Side-chain substitutions in a minibinder for a PqqD family protein

The target is a PqqD family protein from Methanobacterium.

Target sequence: MTELSKSSTIVVSKDVVSCDLGGETAMLDMKEGVYYGLNEMGTIIWEFIQEPVTIHEIIDQIRDEYDVDETTCFNDLTELIGQMAENGLVEIK

Starting binder sequence: SRIRAAIAHLRTNLSIVKYMKMEKDAEKRYLEEDLGIHVPNLEPEEEAQEAAARANPRRPALYIVAADRMIEMLQDWIEELEVELAELLAQ

Predicted starting complex, target first:
């Protein structure tokens, strides 16, 4: 099992379609036929990863707009990324 | 126009969601009618996860969405954009 680090690169799965619904995201995994939502903060993160990015880059972008300490940001981000990877929505490289 | 393009994109996604729901409904009918297996829409834990995610928008959260709710959300957004487009065209 690959541990998430700040240098890990996050890539969105080609089988996922999404659109922004008033600050939240509607997502469809076209391979498995499962529908997902991302809340307001999850949507902001999803917008950052539409091109391959490292966790370090995502943390920097979040902290530019939001008052959050780096440890909390890393923990919340890696929890979300882990959930998305478990469900096949992203790949961790 | 960006608004027309946004509407076209949402209509495409709505069609995809409706198609996938149709396939899921057919599978559910097969399981229930032919095999006698009850298939619920969402488990109670999944419904609780959606409620928690919406109650705490500053903590990033992923949740599973029922297909009917996804369709409703997409339709609502298309309607909002169509109103905005109509207002622009009336200028």
């Amino acid at each position: 099992m690959t541990e998430l680090s700040k240098s890990s690169t996050i890539v969105v799965s080609k089988d996922v379609v999404s659109c922004d619904l008033g600050g939240e995201t509607a997502m469809l995994d076209m391979k498995e036929g499962v529908y997902y939502g991302l809340n307001e903060m999850g949507t902001i993160i999803w917008e950052f990863i539409q091109e391959p990015v490292t966790i370090h880059e995502i943390i920097d972008q979040i902290r530019d707009e939001y008052d959050v300490d780096e440890t909390t940001c890393f923990n919340d981000l890696t929890e979300l990324i882990g959930q998305m990877a478990e469900n096949g929505l992203v790949e961790i490289k | 126009s960006r608004i027309r393009a946004a509407i076209a994109h949402l209509r495409t996604n709505l069609s995809i969601v409706k198609y996938m729901k149709m396939e899921k409904d057919a599978e559910k009918r097969y399981l229930e009618e032919d095999l006698g297996i009850h298939v619920p829409n969402l488990e109670p834990e999944e419904e609780a996860q959606e409620a928690a995610a919406r109650a705490n928008p500053r903590r990033p959260a992923l949740y599973i969405v029922a297909a009917d709710r996804m369709i409703e959300m997409l339709q609502d957004w298309i309607e909002e954009l169509e109103v905005e487009l109509a207002e622009l065209l009336a200028q």

All structures and binding outcomes described here are computed predictions, not measurements.

The first candidate carries K21R, in the binder's first helix, where the lysine has no steady contact with the target. The predicted consequence for complex formation is a large loss. The arginine variant cannot be placed on the target with confidence. Both side chains are positively charged, and the contacts do not explain why the exchange costs so much. The starting design remains the incumbent, the best design so far and the one on which the next substitution is made.

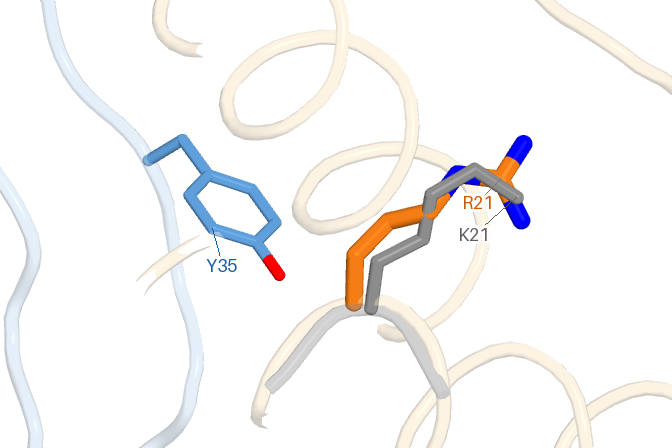
K21R laid onto the incumbent's pose near target Y35, with the old side chain in gray, the new one in orange and target residues in blue. Dashes in these pictures mark polar contacts in a single prediction; only those that persist from model to model count as bonds in the text.

The next candidate, L62V, shortens a side chain on the binder's strand, where leucine rests against target Y36, L38, Q83, M84 and L89. The change is predicted to help binding. Valine keeps target Y36, L38 and M84 and trades Q83 and L89 for L80. Elsewhere, binder W77 gains contact with target E24, T25 and A26, while binder Y63 loses a hydrogen bond to target E24. Valine branches at its beta carbon and favors strand geometry, so it may steady this segment while still filling the largely hydrophobic pocket. The L62V design becomes the incumbent.

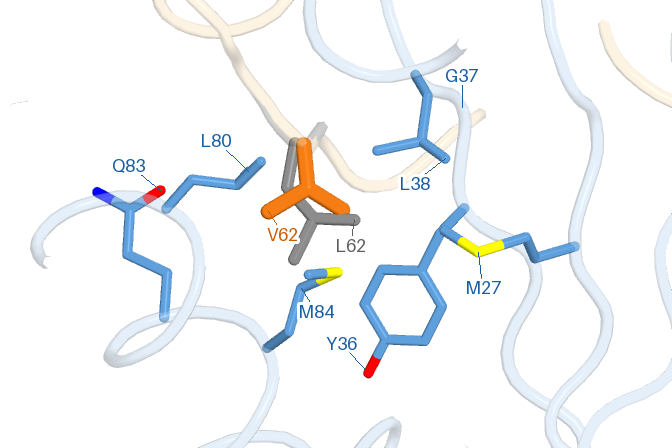
L62V among target Y36, L38, L80, Q83 and M84.

Binder K24, in the first helix, lies against target Y35 in the starting complex. If K24L is introduced, binding is expected to weaken greatly. No reliable bound arrangement emerges for this candidate. Lysine can lay its flexible stem along an aromatic ring while its charged tip remains free for water or a polar partner, a combination that leucine probably cannot replace. K24 is retained.

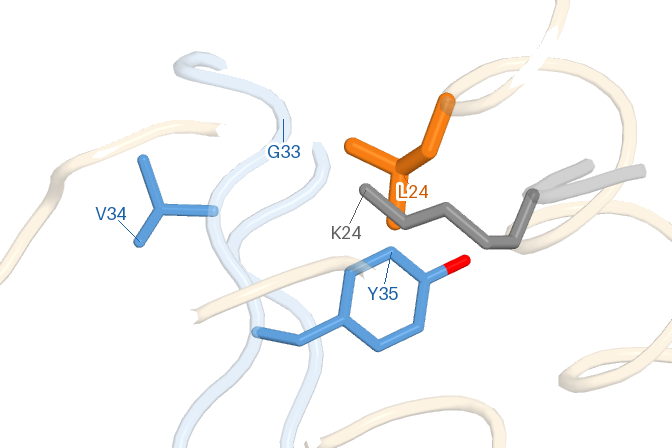
K24L superimposed on the incumbent's pose beside target G33, V34 and Y35.

Earlier in the same helix, binder H9 only grazes target D20. One would expect the H9Y variant to bind more weakly than the incumbent. Tyrosine makes equally marginal contact with D20, while binder W77 loses its packing against target C19, D20 and E24. The larger ring appears to add nothing of its own and may disturb the way the third helix meets the target. Histidine stays.

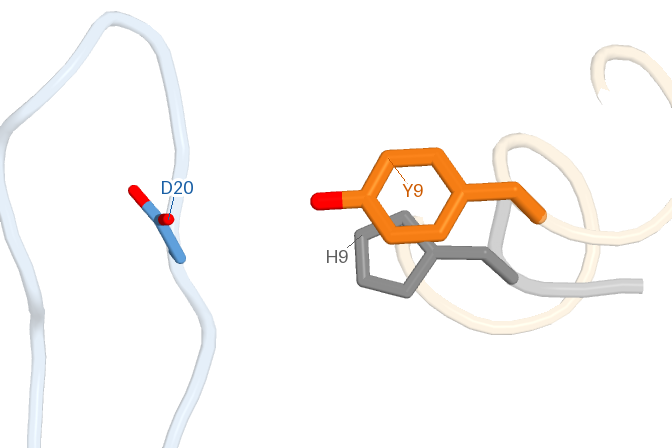
H9Y next to target D20.

The substitution E46Y replaces a glutamate in the binder's second helix that has no lasting contact with the target. The prediction classes this variant as strongly affinity-enhancing. Tyrosine makes no lasting contact either, but the first helix engages differently: binder H9 now meets target C19, binder I16 meets target L28 and M30, and binder M20 leaves L28. The effect is presumably indirect, perhaps through the binder's own packing or the removal of a negative charge, and the contacts do not settle the cause. E46Y joins L62V in the incumbent.

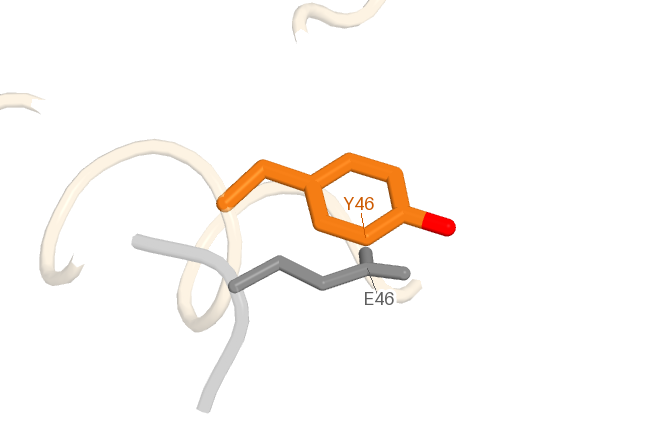
E46Y, with no target residue close enough to be drawn.

R59Q alters the loop leading into the binder's strand. Here arginine forms a salt bridge with target E79, and its backbone hydrogen-bonds to target N39. This candidate is computed to bind about as strongly as the incumbent. Glutamine preserves the backbone bond and replaces the salt bridge with a hydrogen bond to target D76. One polar interaction with this acidic stretch of target helix seems to compensate for the other. With no advantage, the substitution is not carried forward.

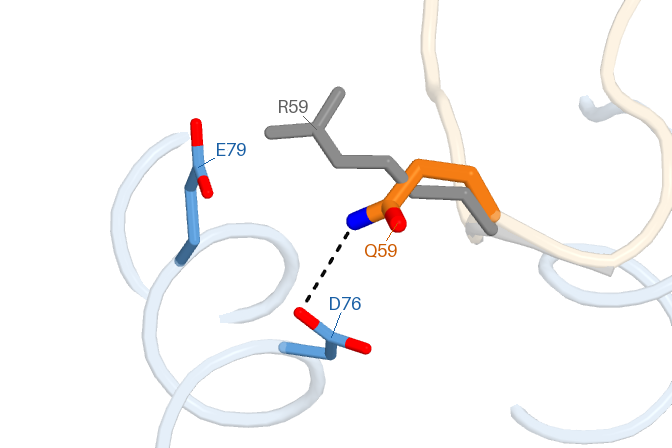
R59Q with target D76 and E79.

The neighboring loop residue, binder P60, nestles among target M41, I45, D76 and L80. For P60V, the modelled result is a large loss of binding. The complex is too uncertain for new contacts to be assigned. Valine is also small and nonpolar, so the likely difference is the proline ring, which restrains the backbone while presenting a compact surface to the target's helices. The incumbent keeps P60.

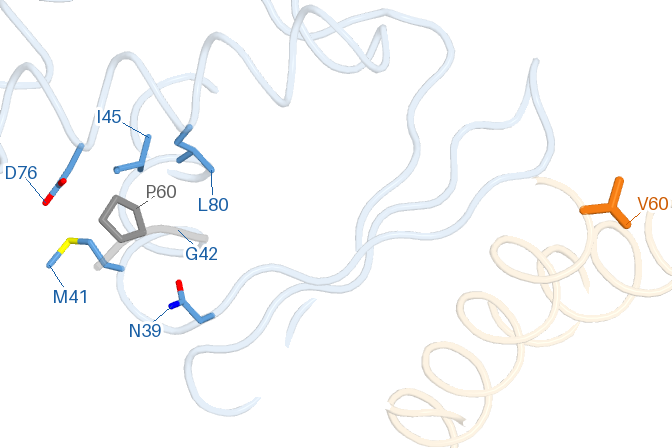
P60V laid onto the incumbent's pose among target M41, I45, D76 and L80.

On the binder's strand, Y63 pairs backbone to backbone with target G37 and lies against G37 and L38. The Y63S change is predicted to hurt binding severely. Serine keeps the backbone hydrogen bond but loses the packing, and new contacts from binder R54 and M73 do not make up for it. Glycine has no side chain, so target G37 probably offers a flat patch that an aromatic ring can cover and serine leaves exposed. The candidate is set aside.

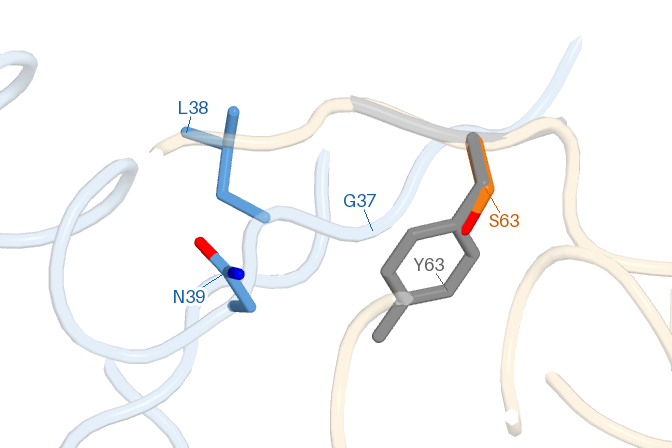
Y63S beside target G37, L38 and N39.

V62A returns to the strand position where the binder's valine contacts target Y36, L38, L80 and M84. If alanine is placed here, predicted binding falls sharply. The model finds no dependable way to seat this variant. Shortening leucine to valine is favorable, but a lone methyl group probably leaves the pocket underfilled, and alanine also lacks valine's preference for strands. V62 stays in the incumbent.

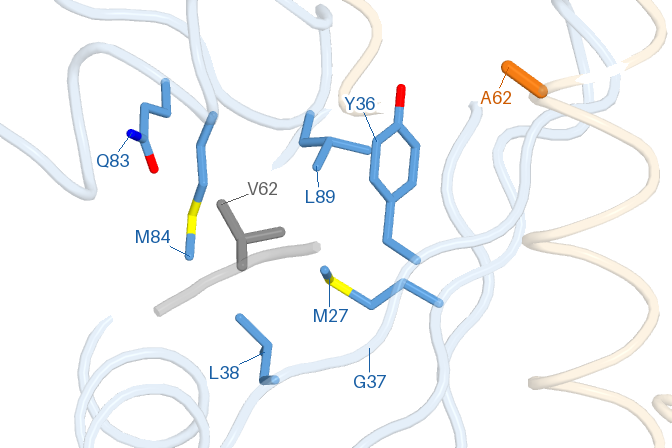
V62A overlaid on the incumbent's pose with target Y36, L38, Q83, M84 and L89.

P60A puts a smaller residue in place of the binder's loop proline, which touches target M41, I45, D76 and L80. One would expect this variant to bind far more weakly than the incumbent. Its position on the target is uncertain, as with valine. Since branched and unbranched replacements both fare poorly, crowding by valine is unlikely to be the whole explanation, and the shape and rigidity of proline seem to matter. Proline is kept.

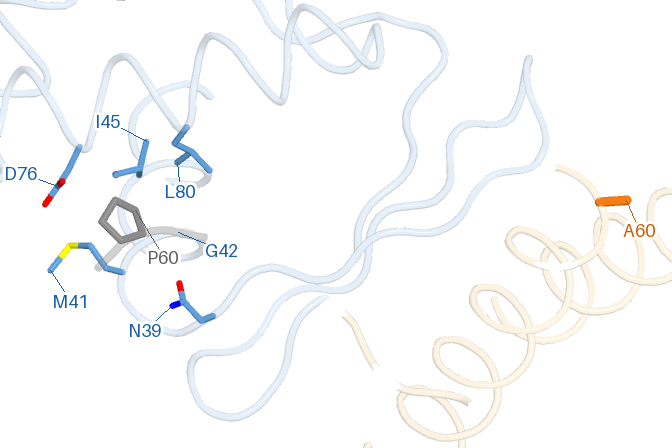
P60A placed on the incumbent's pose near target M41, I45, D76 and L80.

E23L exchanges a charged residue for a hydrophobic one in the binder's first helix, at a site without steady target contact. The variant is predicted to be affinity-enhancing. Leucine has no steady target partner either, but the third helix gains interactions: binder M73 with target L21, binder L74 with target C19, and a hydrogen bond from binder W77 to the backbone of target D20. Some contacts lapse, including a hydrogen bond from binder K24 to the backbone of target G33. Leucine may act by adjusting how the binder's helices settle together. The incumbent now carries E23L, E46Y and L62V.

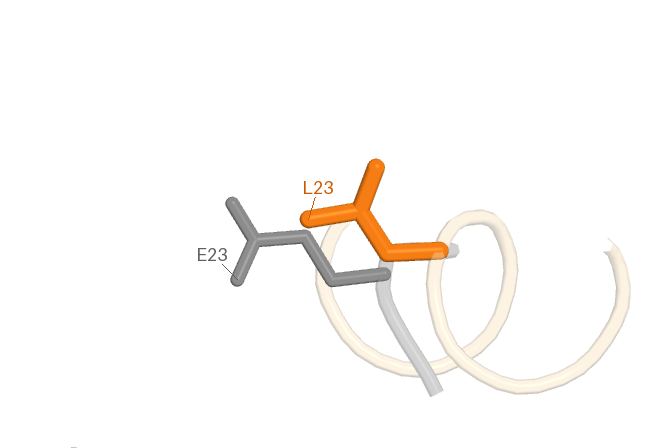
E23L, with no target residue near enough to appear.

W77R acts on the third helix, where the binder's tryptophan covers target L21 and G22 and bonds to the backbone of D20. In the model, this candidate binds about as well as the incumbent. Arginine keeps the hydrogen bond and the L21 contact, gives up G22, and forms a salt bridge with D20. The added charge pairing plausibly offsets the lost aromatic surface. The incumbent is unchanged.

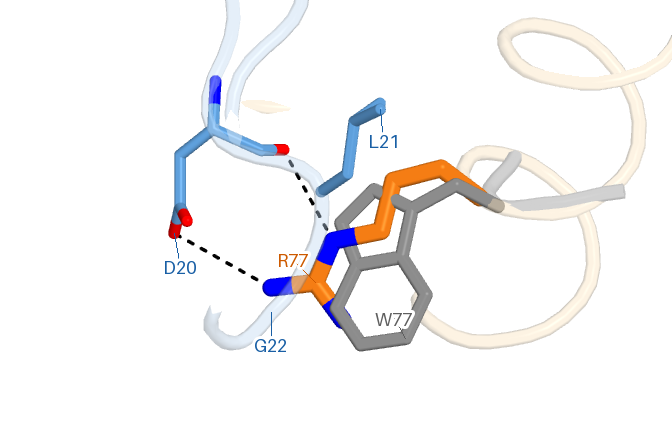
W77R with target D20, L21 and G22.

Y63I puts a beta-branched, hydrophobic residue in place of the binder tyrosine that lies over target G37 and L38. The computed consequence is a large loss of affinity. Isoleucine retains both the backbone bond and packing with G37 but no longer reaches L38. Binder V62 also loses target L80, and binder R59 loses a salt bridge to target D76. A nonpolar side chain suited to strands is apparently insufficient without the breadth of the ring. Y63 is retained.

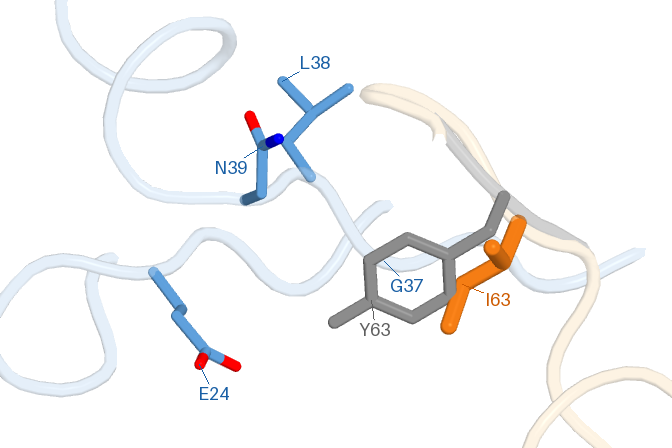
Y63I near target E24, G37, L38 and N39.

Binder L74, in the third helix, touches target C19. The L74F change is expected to hurt binding. Phenylalanine keeps C19 and extends to target L21 and A26, so the contacts alone do not account for the decline. The rigid ring may fit awkwardly between binder and target, since touching more residues need not mean fitting them better. Leucine remains.

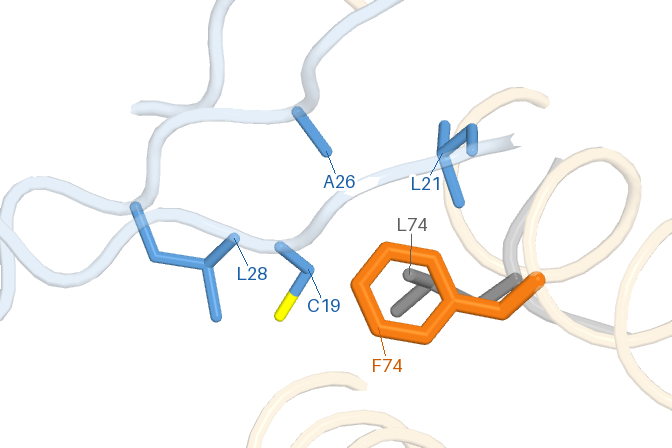
L74F among target C19, L21, A26 and L28.

Y63A reduces the binder's strand tyrosine, with its packing on target G37 and L38, to a methyl side chain. If this substitution is made, binding is predicted to become much weaker. Only the backbone bond to G37 survives at this position, and farther away binder L74 loses target C19 and binder W77 its bond to target D20. The resemblance to serine suggests that the cost comes from removing the tyrosine side chain more than from introducing polarity. The incumbent stands.

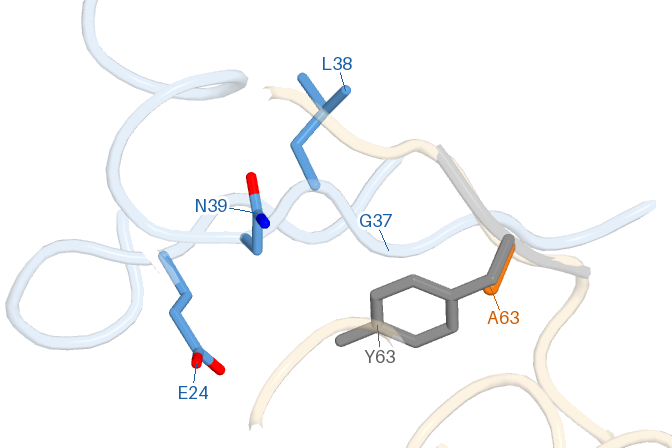
Y63A alongside target E24, G37, L38 and N39.

A67Q places a longer, polar side chain early in the binder's third helix, where alanine sits against target Y35. One would expect this candidate to hold the target much less tightly than the incumbent does. Glutamine makes no steady target contact, and binder H9, N13 and I16 lose interactions with target S18, C19 and M30, respectively. A small residue here probably lets the helices approach the target closely, whereas glutamine disturbs that fit. A67 is kept.

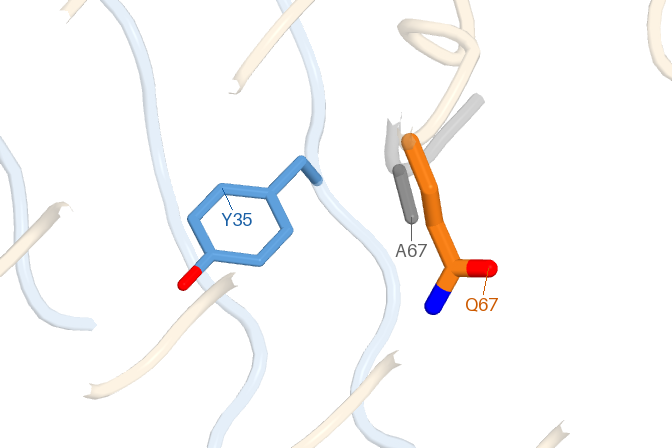
A67Q next to target Y35.

Y63L substitutes a sizable aliphatic side chain for the binder ring resting on target G37 and L38. The model rates this variant as strongly affinity-lowering. Leucine holds the backbone bond to G37 but packs against neither residue. Binder A53 and N56 also lose their backbone hydrogen bonds to target N39, as does binder P57 to target M41. Tyrosine may therefore help seat the preceding loop as well as the strand, although these substitutions do not separate the role of its ring from that of its hydroxyl. The substitution is not adopted.

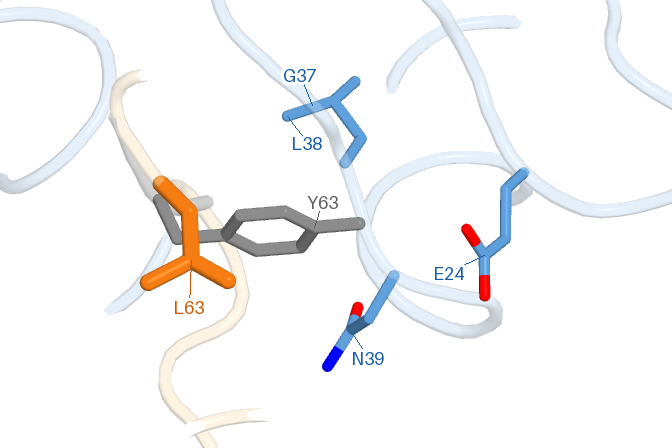
Y63L with target E24, G37, L38 and N39.

The best design overall is the incumbent carrying E23L, E46Y and L62V. It is predicted to bind far better than the starting design, and its interface is modelled with confidence.

Final binder sequence: SRIRAAIAHLRTNLSIVKYMKMLKDAEKRYLEEDLGIHVPNLEPEYEAQEAAARANPRRPAVYIVAADRMIEMLQDWIEELEVELAELLAQ

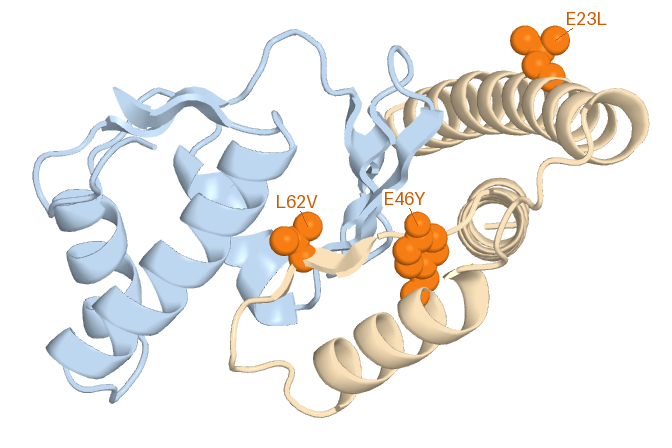
The whole final complex, with the target in pale blue, the binder in pale orange and the side chains from E23L, E46Y and L62V as orange spheres.

Against this target, the predictions favor a binder whose strand and flanking loops pair with the target's backbone, joining binder A61, Y63 and V65 to target N39, G37 and Y35. Side-chain shape then distinguishes the candidates. Binder position 60 favors proline against target M41, I45 and L80, position 62 a medium hydrophobic residue, preferably valine, and position 63 tyrosine over target G37 and L38. Around target Y35, the preference is for a small alanine at binder position 67 and lysine at 24.

The binder's third helix covers target C19 to G22, with leucine preferred at 74 and either tryptophan or arginine supplying packing and a hydrogen bond at 77. Binder position 59 likewise accepts arginine or glutamine opposite target D76 and E79. Away from direct contact, the predictions favor leucine at binder position 23 and tyrosine at 46 over glutamate. They argue against replacing binder P60 or Y63, shrinking V62, putting leucine at 24 or arginine at 21, and adding bulk at 9, 67 or 74.